Suppose I hand you a patch of protein surface and ask for a nanobody that grips it. The target is a YhcH/YjgK/YiaL family protein from Paenibacillus, and the patch is awkward because it wants several things at once. Helices offer greasy surface right beside charged and amide side chains; next to them lie a strand and a loop, the loop carrying an acidic residue. A binder must bury the oily parts without stranding the polar ones. What should each position bring?

Here are the two chains, numbered sequentially from the first residue shown.

Target sequence: MFIGRLSDWAQEKELLHPAIHQAMAFLQQTDFSGLENGRYDIDGDRIFCLLQEAETAPTAEKRPEAHERFLDIQYLIHGRERIGTARLNGQPVEEDLMSEKDIVFFAREMTDEIDVILEEGMYALFTPQDIHRPCCEAGSNMTIRKAVIKIDSHILKSAE

Starting nanobody: QVQLVETGGGLVQPGGSLRLSCAASGFTISKNLMGWARQVPGKGLEWVSYIFVDGNTLYQDSVKGRFTISRDNAKSTVYLQMNSLKPEDTAVYYCATLLLDPEEKRVAWSWGQGTQVTVSS

Predicted structure:
């Protein structure tokens, strides 16, 4: 897991795999205010952005999830978001959709969970080893807008 | 219409220097990732350097300390200063930018026509 601010990523780029740099460049150069929500292809099916709006809700109403194929970069465009997170460590599975949708859901009660608060211009990077509970309210319920960039984890295993 | 036009290539002896220029039109270079790539004879295309929107730069290891990417936003021009040139730097050099097509919802690289750099005794 990596938490940062887009304005600071250049000082931290050496900590990030080169395959992520194209995703970060896309976030830096894109004016989202003029774009429709939906899927934007950055590198075919290997790197793409889901531009979306969501309503936050109390943490108890959201399910913790993980992915096996894709990494997530969750970039907050508007609003404030709480994301619960934990390292994958045998937590009870509630629903396994991994083969169909690249997602598994865990039981809502997680004792090793920590909270990340995203504000506008912040992002969180989640690997397949990171459980995350997105779209939780941070203070009050609100509409948020975010860019969720999916990166095929197989790209990270390629030499250059 | 997006255009990228490279100039400044040529024949140079090993240890020499060249400065490549990329004149850009149809978009704002300060708001887009800009880069240089090269096509080495008998090999594939490889990235050489990037300059990001915030002005931060990245270099391929083989050119670090010898090449410098820069931009002049007022002239809409990106440069590649190449010092201490080696025969293995012989290639066609391309300028490129990353562009979003909002109607097709697709990001793609746009490329110039390239300029030849030959490093030979």
């Amino acid at each position: 897991m990596f938490i940062g601010r887009l304005s600071d990523w250049a000082q931290e780029k050496e900590l990030l795999h080169p395959a992520i740099h194209q995703a970060m460049a896309f976030l830096q150069q894109t004016d989202f205010s003029g774009l429709e929500n939906g899927r934007y292809d950055i590198d075919g099916d290997r790197i793409f952005c889901l531009l979306q709006e969501a309503e936050t809700a109390p943490t108890a109403e959201k399910r913790p999830e993980a992915h096996e194929r894709f990494l997530d970069i969750q970039y907050l465009i508007h609003g404030r978001e709480r994301i619960g997170t934990a390292r994958l460590n045998g937590q009870p599975v509630e629903e396994d959709l991994m083969s169909e949708k690249d997602i598994v859901f865990f039981a809502r009660e997680m004792t090793d969970e920590i909270d990340v608060i995203l504000e506008e211009g912040m992002y969180a990077l989640f690997t397949p080893q990171d459980i995350h509970r997105p779209c939780c309210e941070a203070g009050s319920n609100m509409t948020i807008r975010k860019a969720v960039i999916k990166i095929d984890s197989h790209i990270l295993k390629s030499a250059e | 219409q997006v255009q990228l036009v490279e100039t400044g290539g040529g024949l140079v002896q090993p240890g020499g220097s060249l400065r490549l220029s990329c004149a850009a039109s149809g978009f704002t270079i300060s708001k887009n990732l800009m880069g240089w790539a090269r096509q080495v004879p008998g090999k594939g295309l490889e990235w050489v350097s990037y300059i990001f929107v915030d002005g931060n730069t990245l270099y391929q290891d083989s050119v670090k300390g010898r090449f410098t990417i820069s931009r002049d936003n007022a002239k809409s021009t990106v440069y590649l200063q190449m010092n201490s040139l080696k025969p293995e730097d012989t290639a066609v050099y391309y300028c490129a930018t990353l562009l979003l097509d909002p109607e097709e919802k697709r990001v793609a690289w746009s490329w110039g026509q390239g300029t030849q750099v030959t490093v030979s005794s």

On the target, Trp9, Ala10, Lys13, His21, Ala25, Phe26, Gln28 and Gln29 come from the helices, Leu35, Glu36 and Asn37 from the loop, and Tyr40, Asp41 and Ile42 from the strand. The nanobody meets them with its three variable loops, CDR1, CDR2 and CDR3. Everything that follows is computed: the structures are models, and each verdict on binding reflects how a structure prediction model rates that variant's interface, not a laboratory measurement. The starting nanobody is our first incumbent, and any mutant predicted to beat it takes its place.

Q: Begin in CDR3 of the binder, with the substitution L99V. Does it give this binder better predicted affinity for the target than the incumbent has?

A: Yes, better affinity is predicted, by a clear margin. The contacts don't tell us why. The binder's Leu99 only grazes the target's Gln29, and Val99 has no lasting contact with the target at all. An effect within the loop is possible, but nothing here shows it. Val99 is carried forward.

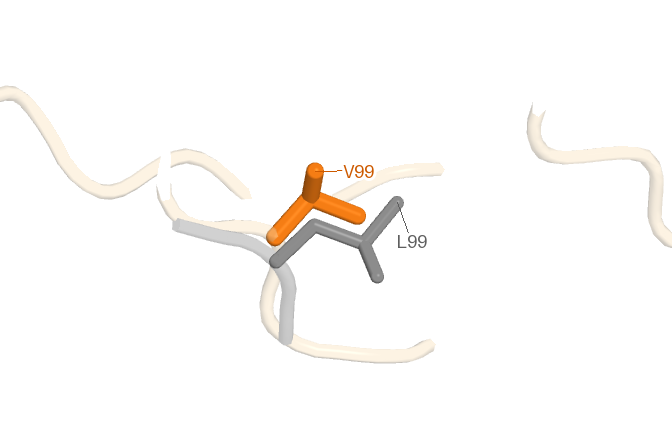
Close-up of L99V in the binder, with the old side chain in gray and the new one in orange; target residues would be blue, but none is close enough to be drawn. Throughout, dashed lines are the polar contacts of just the one model drawn; the discussion ignores those that don't recur across predictions.

Q: Now four substitutions together, K31R/V53L/D54I/L58G, the first in CDR1 and the rest in CDR2. Is this mutant worth synthesizing if my goal is a binder predicted to hold on more tightly?

A: No, it probably binds far worse, and the model finds no placement it trusts. In the incumbent, binder Val53 rests against the target's Gln28 and Gln29, Asp54 hydrogen-bonds to Gln28, and Leu58 covers Lys13 and His21; Lys31 merely brushes Gln29. D54I trades a hydrogen-bonding side chain for a greasy one, and L58G removes a side chain altogether. Either could plausibly hurt, but the group can't tell us which does. The incumbent stays.

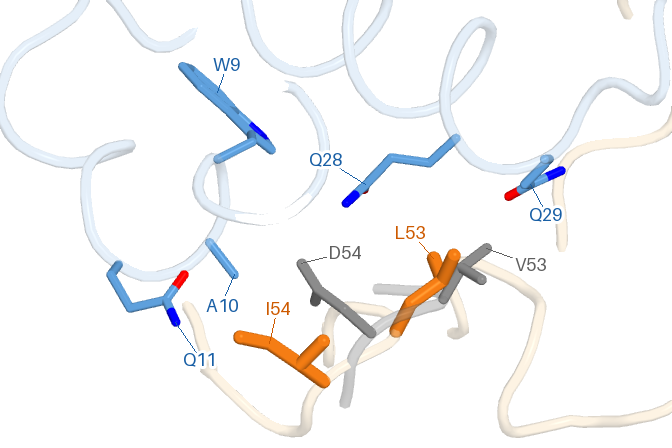
Close-up of V53L and D54I in the binder, with target residues Trp9, Ala10, Gln11, Gln28 and Gln29.

Q: Go back to CDR1 for a single substitution, N32H. How would you describe its predicted impact on binding?

A: Negligible, most likely. Asn32 of the binder lightly touches the target's Gln29, and His32 does the same. Both side chains are polar, so perhaps the exchange asks little of this spot. The incumbent keeps Asn32.

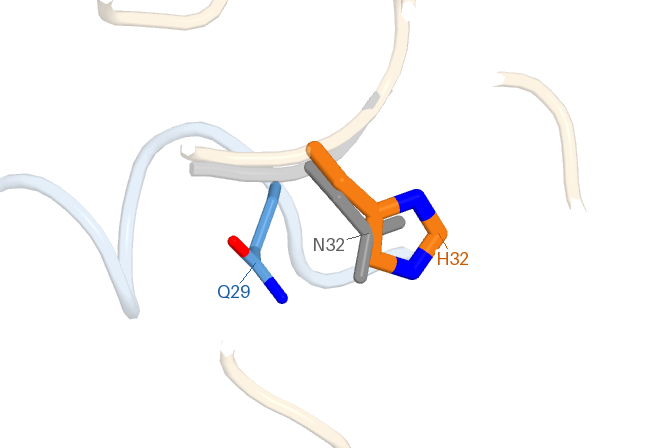
Close-up of N32H in the binder, with target residue Gln29.

Q: Return to CDR3 and put an amide where there was a greasy side chain: L98Q. Does this mutant have better predicted affinity for the target than the incumbent?

A: No, poorer affinity is predicted, and plainly so. The hydrogen bond from the binder's backbone at position 98 to the target's Gln29 survives. Elsewhere, binder Leu100 gains contact with Phe26, while Lys105 loses its hydrogen bond to the backbone of Asn37. A likely reason is polarity: glutamine is less at home than leucine near the target's greasy surface. Leu98 stays.

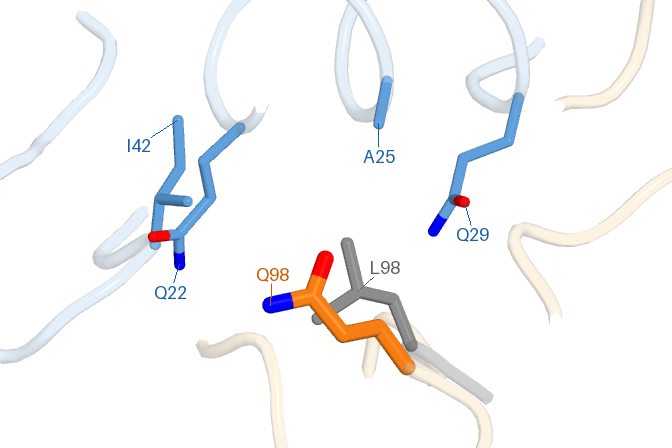
Close-up of L98Q in the binder, with target residues Gln22, Ala25, Gln29 and Ile42.

Q: Further along CDR3, consider V107Y. Would you synthesize it in the expectation of a stronger binder?

A: No, it probably binds much worse; the predicted pose can't be relied on. The incumbent's Val107 nestles against the target's Phe26 and Ile42, while its backbone hydrogen-bonds to the backbone of Asp41. Tyrosine is far bulkier than valine, so the simplest inference is that it doesn't fit. With only one substitution in play, the predicted loss belongs to it. Val107 remains.

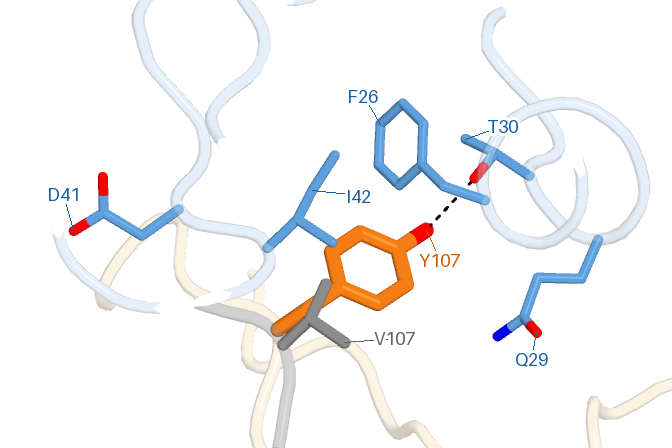
Close-up of V107Y in the binder, with target residues Phe26, Gln29, Thr30, Asp41 and Ile42.

Q: Next, a mutant that touches all three loops: K31R/F52I/L100R/K105I. What is its predicted impact on binding?

A: Negative, most likely, and strongly so, again without a dependable pose. Binder Phe52 sits on the target's Ala25, and Leu100 lies against Leu35 and Tyr40. Lys105 does several jobs: a salt bridge to Glu36, a hydrogen bond to the backbone of Asn37, contact with Tyr40, and backbone pairing with Asp41. K105I removes the positive charge that answers Glu36, a plausible part of the damage, though the four changes can't be separated. The incumbent is unchanged.

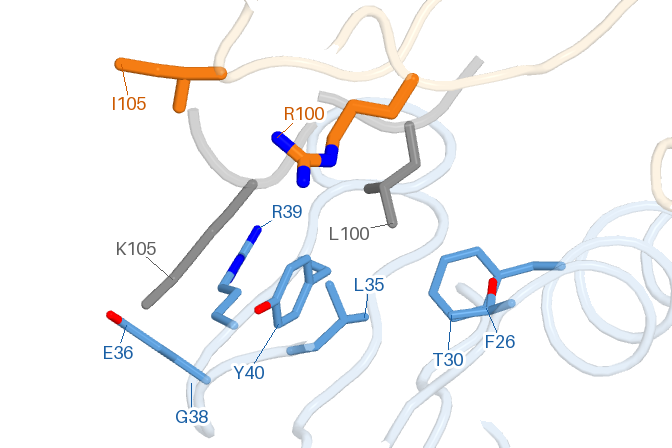
Close-up of K105I and L100R in the binder, laid onto the earlier design's pose, with target residues Phe26, Thr30, Leu35, Glu36, Gly38, Arg39 and Tyr40.

Q: What if the substitutions are gentler? Take V53I/L58T/L98I/K105R, two in CDR2 and two in CDR3. Does this set improve on the incumbent's predicted affinity?

A: No, much poorer affinity is predicted, and the model can't place the binder with confidence. These positions meet the target's Gln28 and Gln29 (Val53), Lys13 and His21 (Leu58), Gln29 (Leu98, through its backbone), and the stretch from Glu36 to Asp41 (Lys105). K105R even keeps the positive charge. L58T gives up greasy bulk, which may contribute, but the old contacts don't single out a culprit. We keep the incumbent.

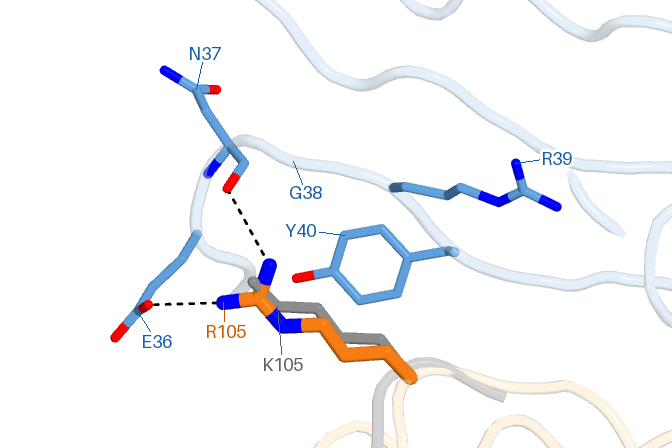
Close-up of K105R in the binder, with target residues Glu36, Asn37, Gly38, Arg39 and Tyr40.

Q: Another spread across the loops: L33F in CDR1, D54S and T57S in CDR2, R106F in CDR3, or L33F/D54S/T57S/R106F. Is it worth making if a gain in predicted affinity is the goal?

A: No, it probably binds far worse, with no trustworthy pose. Binder Leu33 lies on the target's Ala25 and hydrogen-bonds through its backbone to Gln29; Asp54 hydrogen-bonds to Gln28. Thr57 and Arg106 make only glancing contact, with Lys13 and Asp41. Phenylalanine at 33 is larger and may crowd Ala25, but that is a guess while three other changes come along. All four are dropped.

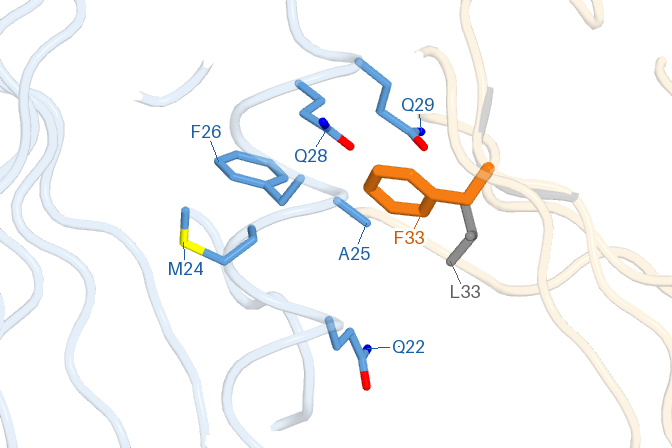
Close-up of L33F in the binder, laid onto the earlier design's pose, with target residues Gln22, Met24, Ala25, Phe26, Gln28 and Gln29.

Q: Now D54Y/N56D/K105N/V107I, two substitutions in CDR2 and two in CDR3. How do you expect them to affect binding?

A: Negatively, most likely, and by a large amount; once more the predicted pose is unreliable. Asp54 has its hydrogen bond to the target's Gln28 and Asn56 rests on Ala10, while Lys105 and Val107 hold the strand and the loop before it. K105N takes away the charge that pairs with Glu36, a reasonable suspect, though not an isolated one. The incumbent holds.

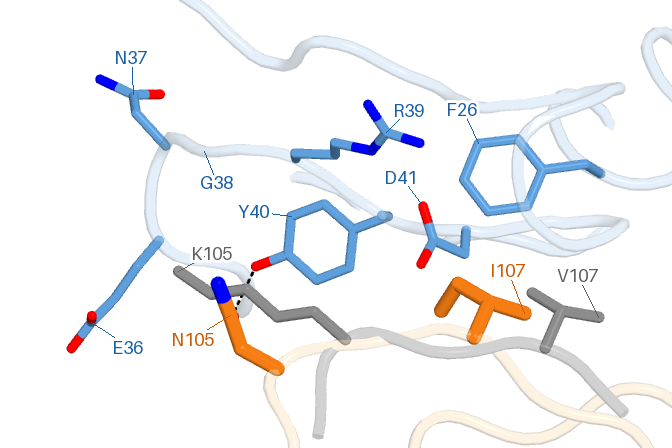
Close-up of K105N and V107I in the binder, with target residues Phe26, Glu36, Asn37, Gly38, Arg39, Tyr40 and Asp41.

Q: Consider the proline in CDR3, with P102V. Does the mutant have better predicted affinity than the incumbent?

A: No, about equal affinity is predicted. Pro102 of the binder only skims the target's Leu35 and Tyr40, whereas Val102 settles against Leu35. In exchange, Leu100 loses its contact with Tyr40, and Lys105 its hydrogen bond to the backbone of Asn37. Gains and losses may simply offset each other. Pro102 stays.

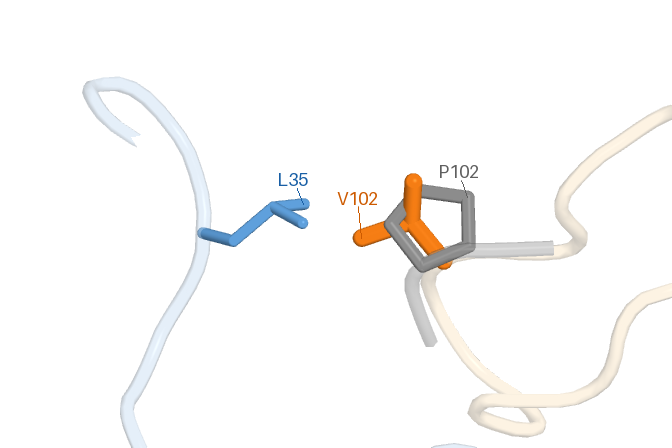
Close-up of P102V in the binder, with target residue Leu35.

Q: Here is a group weighted toward CDR1: I29V/N32H/L33V/N56S, the last of them in CDR2. Is it worth synthesizing, if we want a mutant predicted to outbind the incumbent?

A: Yes, likely worth it; the predicted gain is large. His32 now hydrogen-bonds to the target's Gln29 and rests against it. Val33 keeps Leu33's contact with Ala25 and the backbone hydrogen bond to Gln29. Ser56 reaches Lys13 as well as Ala10. Nearby, Phe52 also meets Lys13, Val53 gains a backbone hydrogen bond to Gln28, and Leu98 touches Phe26. Position 29 has no lasting target contact before or after. Since N32H alone is predicted to do next to nothing, it doesn't explain the gain by itself; perhaps the smaller side chains let the loops sit closer. All four substitutions join Val99 in the new incumbent.

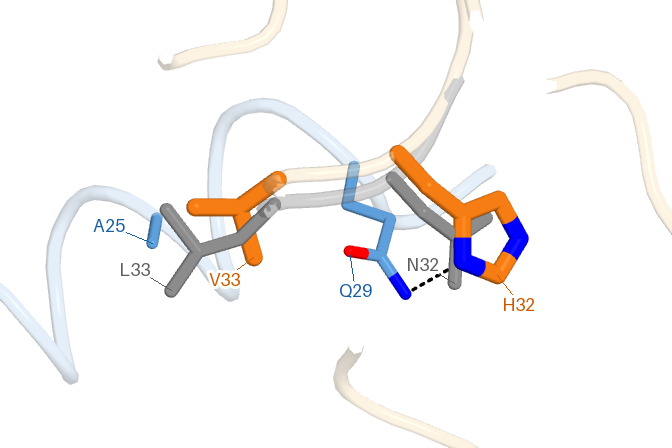
Close-up of L33V and N32H in the binder, with target residues Ala25 and Gln29.

Q: From this new incumbent, try F52Y/S56R/L98K/V107T, two substitutions in CDR2 and two in CDR3. What is the predicted impact on binding?

A: Negative, most likely, and severe, with no pose the model stands behind. Before the change, binder Phe52 covers the target's Trp9, Lys13 and Ala25, Ser56 touches Ala10 and Lys13, Leu98 lies on Ala25 and Phe26, and Val107 on Phe26 and Ile42. L98K sets a charge against greasy surface, which probably costs something, but its share can't be isolated here. None of the four is kept.

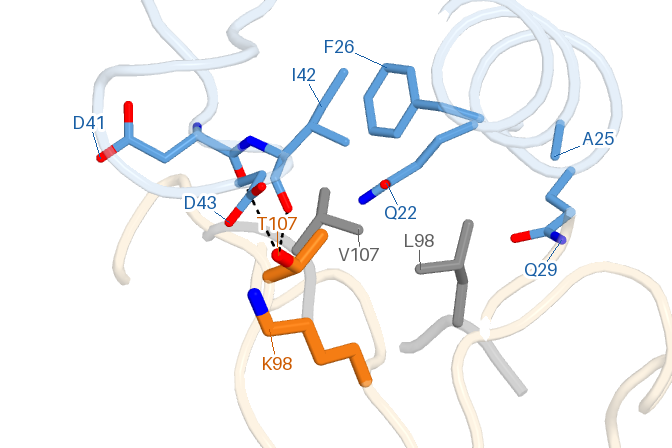
Close-up of V107T and L98K in the binder, with target residues Gln22, Ala25, Phe26, Gln29, Asp41, Ile42 and Asp43.

Q: Single out CDR2 position 58 with L58K. Does lysine here raise predicted affinity above the incumbent's?

A: No, poorer affinity is predicted, a plain loss rather than a collapse. Leu58 of the binder lies over the target's Lys13 and His21. Lys58 stays against His21 and hydrogen-bonds to it, but contact with Lys13 goes, as do Ser56's contact with Lys13 and Val53's backbone hydrogen bond to Gln28. Two positive charges close together tend to repel, which fits the retreat from Lys13. Leu58 is retained.

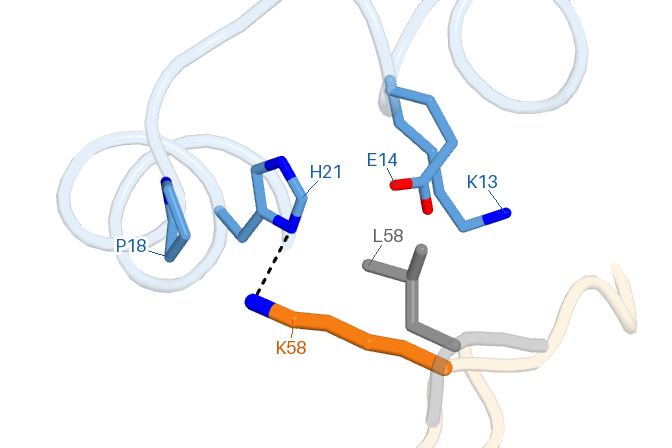
Close-up of L58K in the binder, with target residues Lys13, Glu14, Pro18 and His21.

Q: Look again at CDR3 position 107, this time with V107I alone. Would you make this mutant, going by its predicted affinity?

A: Probably not; predicted binding looks unchanged. Ile107 keeps the contacts with the target's Phe26 and Ile42 and the backbone pairing with Asp41, and adds Tyr40. Elsewhere, binder Lys64 forms a salt bridge with Glu14, and Trp109 hydrogen-bonds to Gln22. On paper that should help, and the contacts don't explain why it isn't predicted to. The incumbent keeps Val107.

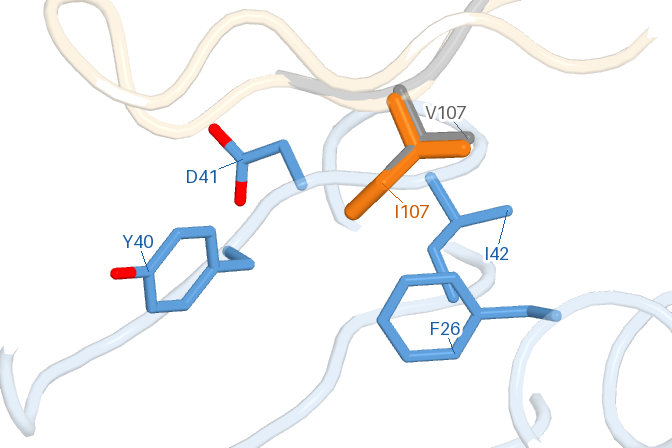
Close-up of V107I in the binder, with target residues Phe26, Tyr40, Asp41 and Ile42.

Q: And position 58 with an uncharged polar side chain, L58Q? How would you describe its predicted impact on binding?

A: Negligible, most likely. Gln58 hydrogen-bonds to the target's His21 and rests against it, though Leu58's contact with Lys13 is lost. Asp54 gains contact with Ala10, while Val53 loses its backbone hydrogen bond to Gln28 and Leu98 its contact with Phe26. Unlike lysine, glutamine brings no charge near Lys13, which may be why it is better tolerated. Leu58 stays.

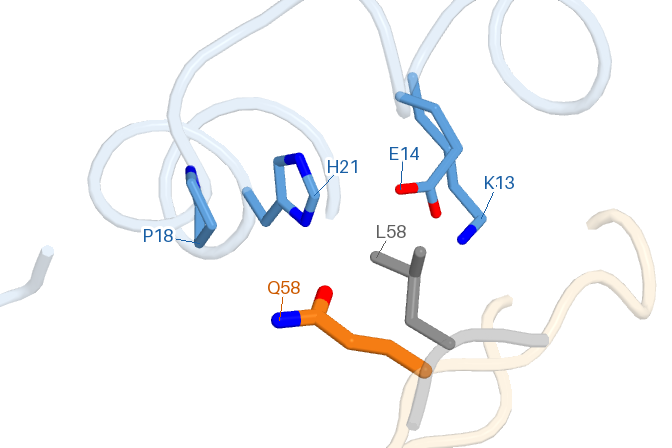
Close-up of L58Q in the binder, with target residues Lys13, Glu14, Pro18 and His21.

So the best design is the incumbent carrying I29V/N32H/L33V/N56S/L99V, predicted to bind far better than the starting nanobody.

Final nanobody: QVQLVETGGGLVQPGGSLRLSCAASGFTVSKHVMGWARQVPGKGLEWVSYIFVDGSTLYQDSVKGRFTISRDNAKSTVYLQMNSLKPEDTAVYYCATLVLDPEEKRVAWSWGQGTQVTVSS

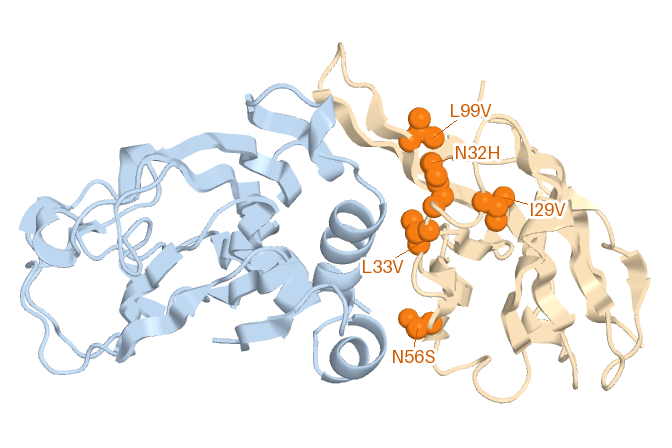
The whole final complex, with the target in pale blue, the binder in pale orange, and the side chains that differ from the start shown as orange spheres.

What, then, does this target want from a binder? The predictions favor greasy side chains over its oily helical surface: Phe52 across Trp9 and Ala25, a compact Val33 on Ala25, and Leu98 by Ala25 and Phe26, where glutamine alone is predicted to weaken binding. At 107 they favor valine or isoleucine against Phe26 and Ile42, and warn against tyrosine. At 58, leucine or glutamine suits Lys13 and His21 better than lysine does.

Around this core, polar partners matter. Lys105 answers Glu36, and Asp54 hydrogen-bonds to Gln28; every mutant that changes either is predicted to fare far worse, but always with other substitutions present, so keeping both is prudent rather than proven. His32 and Ser56 belong to the favored combination, yet their separate shares are unknown. Val99 is predicted to help without touching the target, a reminder that contacts aren't the whole story. Above all, the predictions advise against tyrosine's bulk at 107 and added positive charge near Lys13. They also counsel caution with several changes at once among the residues that carry the interface, since most such groups lose badly, though one brings a large predicted gain.